The target is a CPXCG motif-containing cysteine-rich protein from Photobacterium.

Target sequence: MSKTLRPRWLTCTVCDSSQIEVTTELGNDEWLYDGDIAKCLDCCATGFIETDGVDAWFEADEEQKNAQLH

Starting binder: SAKEVLARFSAEEIAEFRRILRENFEDLIRALFFRLREGEDKLEVFRDVFREAGYDFSDEELEAIMELWAELVKENPKEHAKIMNEAIAEANQ

Folding the sequences together gives this model.
Amino acid sequence: MSKTLRPRWLTCTVCDSSQIEVTTELGNDEWLYDGDIAKCLDCCATGFIETDGVDAWFEADEEQKNAQLH
Amino acid sequence: SAKEVLARFSAEEIAEFRRILRENFEDLIRALFFRLREGEDKLEVFRDVFREAGYDFSDEELEAIMELWAELVKENPKEHAKIMNEAIAEANQ
């Protein structure tokens, strides 16, 4: 059962917005899991959550990174 | 790099490091959650666990150990979530 969260501690790697929407089964406002689906609500970049077991962050899909370089 | 540092250890040593991390899985999750919130360095959390096991790792070696930790968390997301939710609830008391 997935849920949608708006954790304000994330930053869009494309436009630097904090308006990231995350879809997660196991995560919460304090912690997210590798591969959780994410989207920037300001620039609409799609992506996912990466983690190293200590921190978690938004990573935009490669197509979104290339499309925004201009 | 963490990969190059880990390559200095034998497969037996790497397996032992993973076993130590796994044996301390709950304690590490809780320590990373509570101690980092107090401003402590994440490497000191791992240093303490491994010093109890008889290892005196450098910062470079502990960073490589964190790669093994990342793998364990990815392999055990449901157990991690259970422990993390308990810690968060405790912090919100």
């Amino acid at each position: 059962m997935s849920k949608t969260l708006r954790p304000r501690w994330l930053t869009c790697t494309v436009c630097d917005s904090s308006q990231i929407e995350v879809t997660t089964e196991l995560g919460n406002d304090e912690w997210l899991y590798d591969g959780d689906i994410a989207k920037c609500l300001d620039c609409c970049a799609t992506g996912f959550i990466e983690t190293d077991g200590v921190d978690a962050w938004f990573e935009a899909d490669e197509e979104q990174k290339n499309a925004q370089l201009h | 790099s963490a990969k190059e540092v880990l390559a200095r250890f034998s497969a037996e040593e790497i397996a032992e490091f993973r076993r130590i991390l796994r044996e301390n899985f709950e304690d590490l999750i809780r320590a990373l959650f509570f101690r980092l919130r107090e401003g402590e360095d994440k490497l000191e959390v791992f240093r303490d666990v491994f010093r109890e096991a008889g290892y005196d790792f450098s910062d470079e070696e502990l960073e490589a150990i964190m790669e093994l930790w990342a793998e364990l968390v990815k392999e055990n997301p449901k157990e991690h979530a259970k422990i993390m939710n308990e810690a968060i609830a405790e912090a919100n008391q």

Nothing here rests on measurement: every structure and every effect on binding is a computed prediction.

With I88V in place, predicted binding is about the same as for the starting design. Ile88, in the binder's fifth helix, rests against target Glu30. Valine, one carbon smaller, keeps that contact, and binder Phe33 now reaches Glu30 too. The extra carbon seems unnecessary, and the starting design remains the best so far.

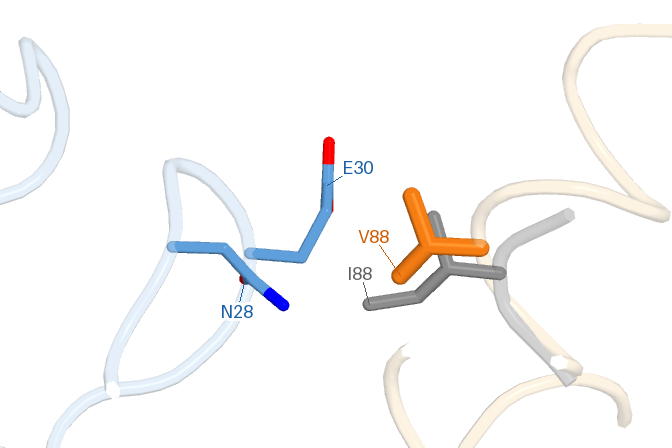
I88V near target Asn28 and Glu30, with the old side chain in gray, the new one in orange and target residues in blue. Throughout, dashed lines are the polar contacts of just the one model drawn; some don't hold up in repeat predictions, and the text doesn't count them.

D56N likely makes the binder neither tighter nor looser. This binder loop position makes no lasting contact with the target as either aspartate or asparagine, which may be why removing its charge matters little. The substitution is not kept.

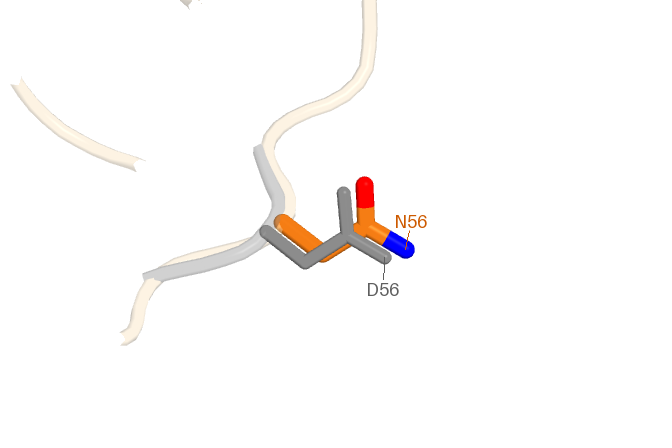
D56N, with no target residue near enough to be drawn.

Under H80T, interaction with the target is predicted to be disfavoured. His80, in the fifth helix, lies against target Trp31 and Tyr33 and hydrogen-bonds to the latter. The variant cannot be placed reliably on the target, so its contacts are unknown. Threonine is probably too short to replace a ring that offers both a flat surface and a hydrogen bond. His80 stays.

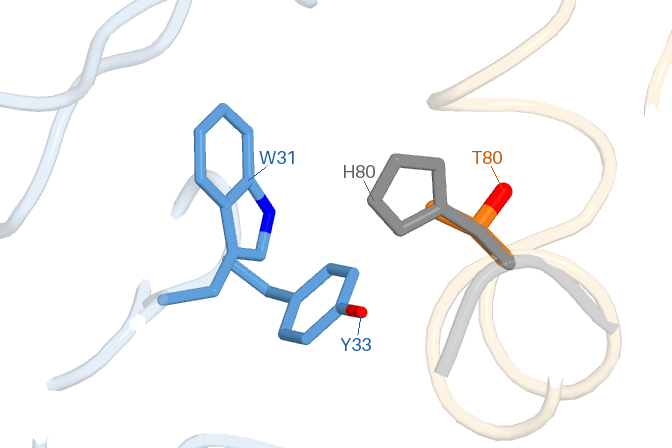
H80T laid onto the earlier design's pose, beside target Trp31 and Tyr33.

The binder is altered by A70T/N85A, and its predicted grip is greatly loosened. Ala70, in the fourth helix, sits against target Asp52, while Asn85, in the fifth, hydrogen-bonds to target Asn28. No dependable binding arrangement emerges for the variant. Threonine adds a branch at a contact point and alanine removes a polar group, but their effects cannot be separated. Both are dropped.

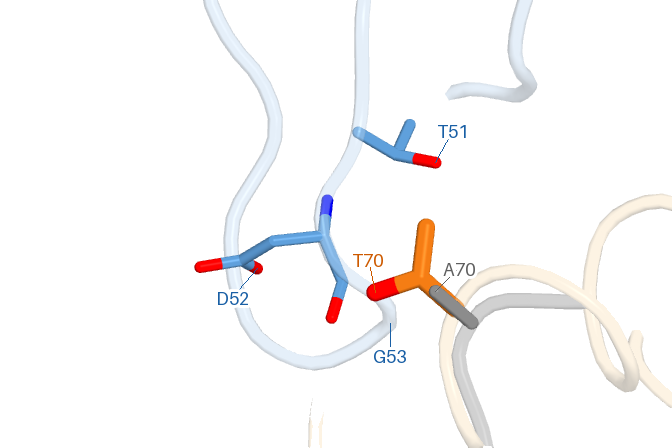
A70T with target Thr51, Asp52 and Gly53.

For W69L, the computed call is far worse. Trp69, in the fourth helix, covers target Gly53 and hydrogen-bonds to its backbone. Glycine has no side chain, so a broad ring can approach its main chain closely. Leucine has neither that ring nor a side-chain hydrogen-bond donor, which plausibly explains why the variant finds no convincing position on the target. Trp69 is retained.

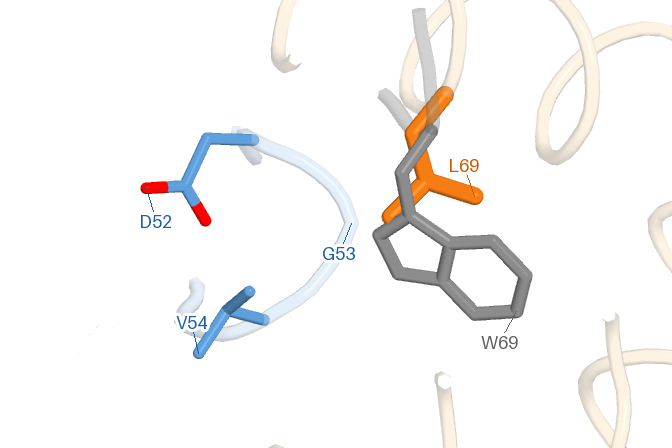
W69L beside target Asp52, Gly53 and Val54.

With F46L in place, modelled binding is about level with the best design so far. Phe46, in the third helix, only grazes target Val54. Leucine makes no steady contact, and binder Val73 also loses touch with target Gly53. These contacts appear to contribute little here, and the substitution is set aside.

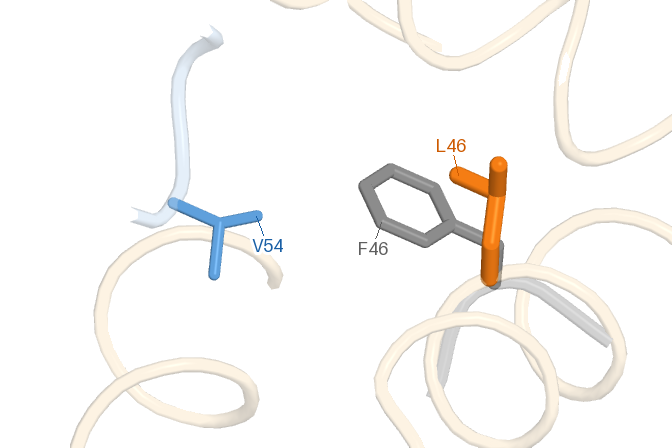
F46L near target Val54.

N85I likely leaves the binder neither tighter nor looser. Isoleucine gives up the hydrogen bond from Asn85 to target Asn28 and forms no lasting replacement. That bond therefore looks dispensable, which casts suspicion on the threonine in A70T/N85A, although neither of those substitutions is tested alone. The starting design still stands.

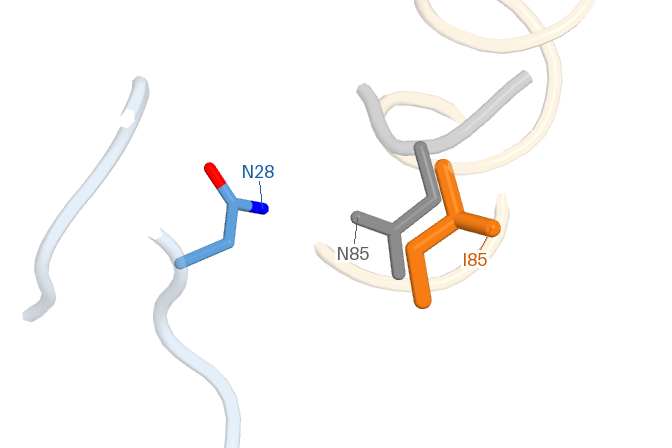
N85I near target Asn28.

Under L32Y/K78R/A81G, interaction is expected to be disfavoured. Leu32, in the second helix, meets target Val54. In the fifth helix, Lys78 and Ala81 lean on target Leu26, and Ala81 also touches target Tyr33 and hydrogen-bonds to it through its own backbone. The variant's placement is too uncertain to read. Tyrosine could crowd Val54, and glycine removes a methyl group and tends to destabilize helices, but no single cause can be assigned. None is kept.

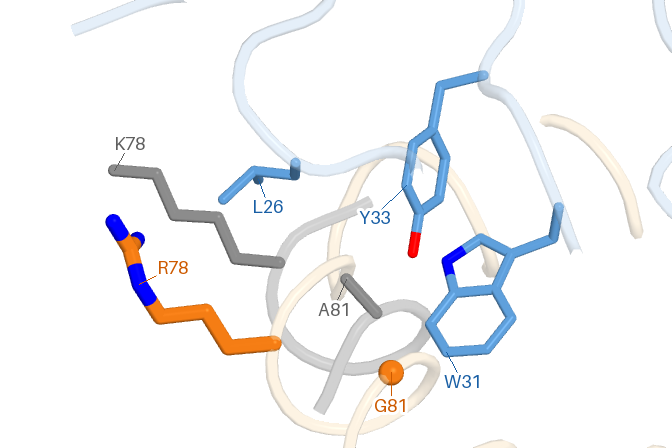
A81G and K78R with target Leu26, Trp31 and Tyr33.

The binder is altered by K82R/I88A, and its predicted grip is tightened. Both positions lie in the fifth helix, where residue 82 stays clear of the target as lysine or arginine. Ala88 meets target Trp31, whereas isoleucine met Glu30. Binder Lys74 gains a salt bridge to target Asp34, while His80 loses contact with Trp31 and Asn85 loses its bond to Asn28. A small shift in seating may favor the new charge pair, though neither substitution can be credited alone. This becomes the best design so far.

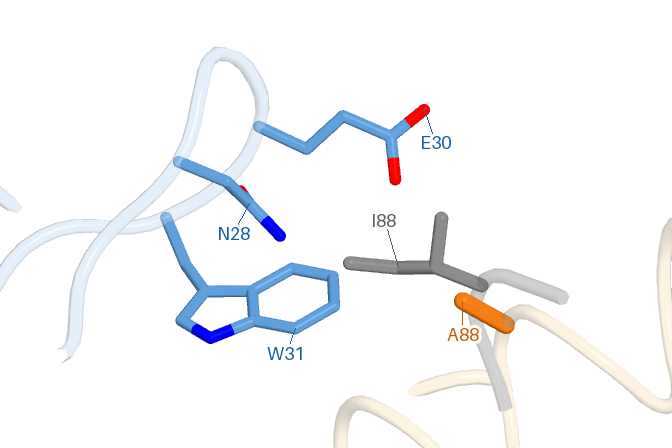
I88A with target Asn28, Glu30 and Trp31.

For F33V, the predicted call is worse. Binder Phe33, in the second helix, just brushes target Trp31, and valine loses even that. The hydrogen bond from binder Asn85 to target Asn28 returns without making up the difference. An aromatic ring may matter here for reaching Trp31 or for supporting the binder's fold, as short, branched valine suits helices less well. It is not adopted.

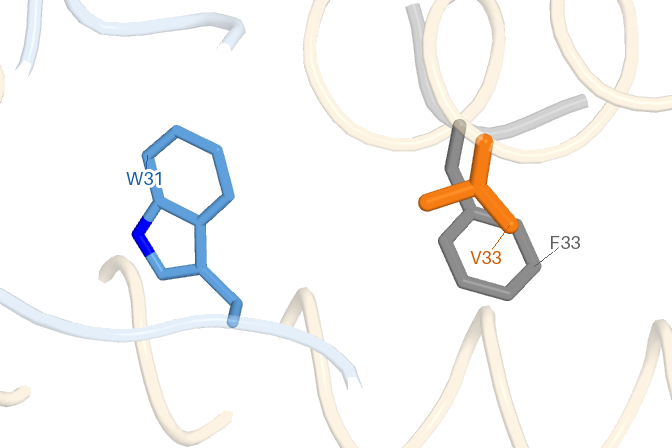
F33V near target Trp31.

With E38A in place, predicted binding is stronger than for the best design so far. Position 38, in the second helix, has no steady target contact before or after, and binder Lys42 even loses its contact with target Val54. The contacts do not explain the gain. One possibility is that removing a negative charge eases repulsion from the target's acidic surface. E38A is carried forward.

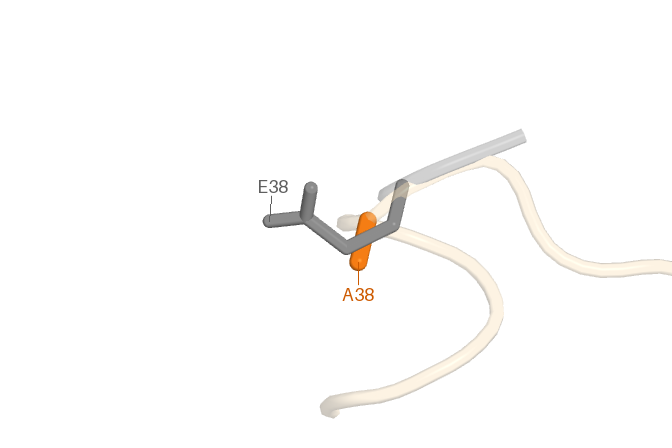
E38A, with no target residue within drawing range.

E4A/F33Y/P77Q likely makes the binder tighter. Position 4, in the first helix, stays away from the target but sheds a negative charge. The binder's new Tyr33 settles against target Trp31, which phenylalanine only skimmed. In the fifth helix, Pro77 touched target Leu26 and Tyr33, and glutamine keeps only the tyrosine contact. Around target Val54, binder Lys42 and Phe46 move into contact as Met66 moves out. Fuller aromatic contact is a plausible contributor, but the substitutions are not tested separately. All three join the best design so far.

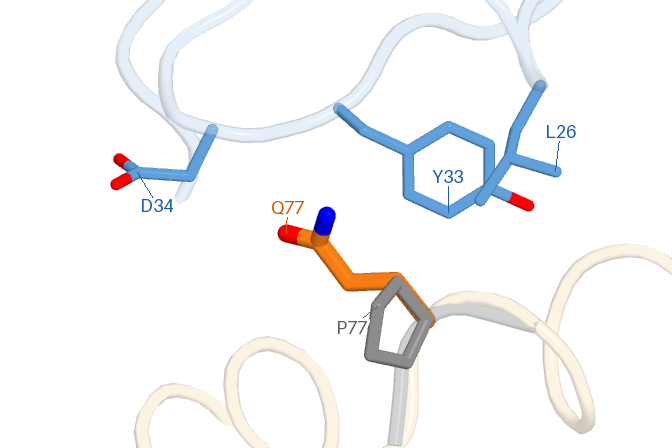
P77Q with target Leu26, Tyr33 and Asp34.

Under K42N/K78S, interaction is predicted to be strongly disfavoured. In the best design so far, Lys42, in the third helix, forms salt bridges with target Asp52 and Asp55 and lies along Val54. Neutral asparagine keeps only the Val54 contact. Ser78 scarcely reaches target Leu26, and the bridge from binder Lys74 to target Asp34 also disappears. Losing these charge pairs probably underlies the large drop, and both substitutions are discarded.

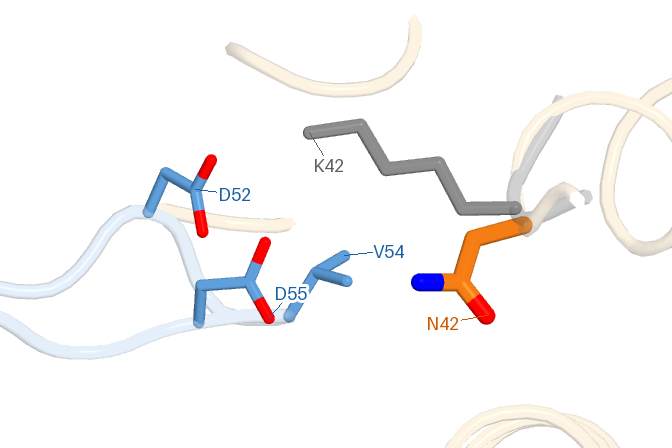
K42N with target Asp52, Val54 and Asp55.

The binder is altered by K78V, and its modelled grip stays about as it was. Like serine, valine only grazes target Leu26, so neither lysine's charge nor its full contact seems essential here. This points toward position 42 in the previous design, though serine need not behave like valine. Lys78 remains.

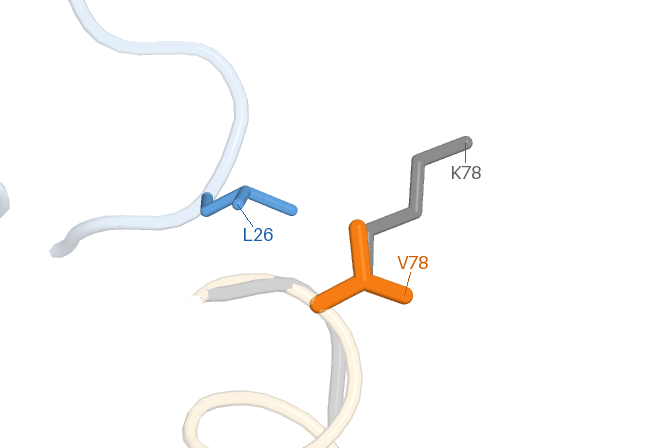
K78V beside target Leu26.

For A70Y, the computed call is far worse. Alanine touches only target Asp52, whereas tyrosine also reaches Asp34 and Thr51, so more contact does not ensure better predicted binding. The bulky ring may crowd this polar patch or screen its aspartates from water. A need for a small side chain would also fit the A70T/N85A result. Ala70 stays.

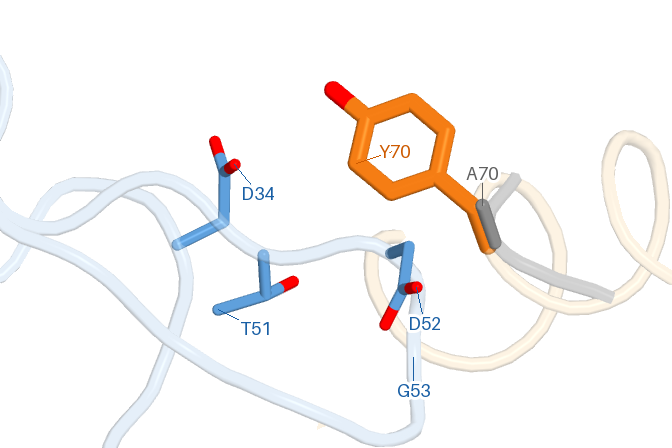
A70Y among target Asp34, Thr51, Asp52 and Gly53.

With K42R/K78Y in place, predicted binding is weaker than for the best design so far. Arg42 preserves the salt bridges to target Asp52 and Asp55 and the contact with Val54. Tyr78 still meets target Leu26, and also touches and hydrogen-bonds to Glu25. Binder Met66 replaces Phe46 against Val54. These contacts offer no clear reason for the decline, and neither substitution can be blamed alone. The pair is not kept.

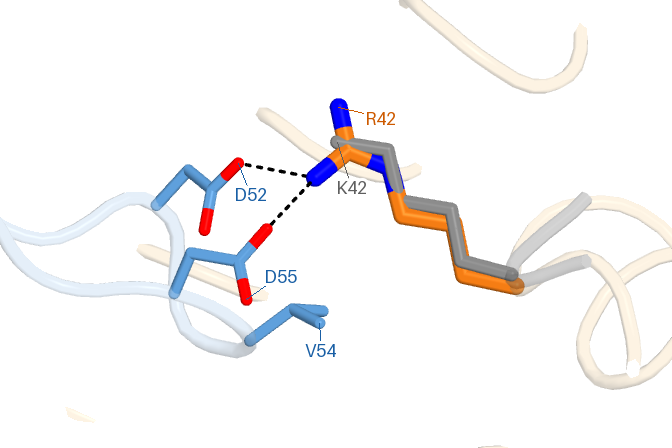
K42R with target Asp52, Val54 and Asp55.

The best design overall carries E4A/F33Y/E38A/P77Q/K82R/I88A. It is predicted to bind far better than the starting design, with a confidently modelled interface.

Final binder: SAKAVLARFSAEEIAEFRRILRENFEDLIRALYFRLRAGEDKLEVFRDVFREAGYDFSDEELEAIMELWAELVKENQKEHARIMNEAAAEANQ

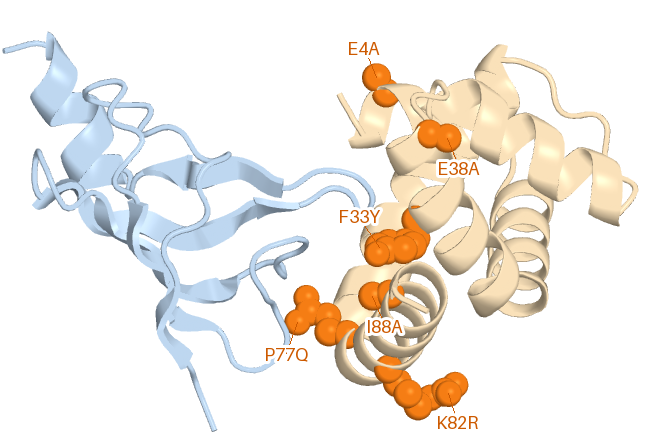
The final complex, with the target in pale blue, the binder in pale orange and side chains that differ from the start as orange spheres.

The predictions favor a binder that covers two largely loop-based patches of this target. At the patch running from Asp52 to Asp55, they favor binder Trp69 lying over Gly53 and bonding to its backbone, a small Ala70 against Asp52, and Lys42 pairing with both aspartates. Binder Leu32, Phe46 and Val73 supply nonpolar contact around target Gly53 and Val54.

At the patch around target Trp31 and Tyr33, they favor His80 bonding to the tyrosine and an aromatic residue at binder position 33 facing the tryptophan. Binder Gln77, Ala81, Met84 and Ala88 complete this surface, while Lys74 and Arg37 pair with target Asp34 and Glu30. Removing the nearby negative charge at binder position 38 is also favored.

The changes to avoid, on these predictions, are swapping the rings at binder positions 33, 69 or 80 for small or aliphatic side chains, adding bulk at 70, and probably removing the charge at 42. Binder positions 46, 56, 78, 85 and 88 each tolerate at least one replacement, and an added contact is no guarantee of tighter predicted binding.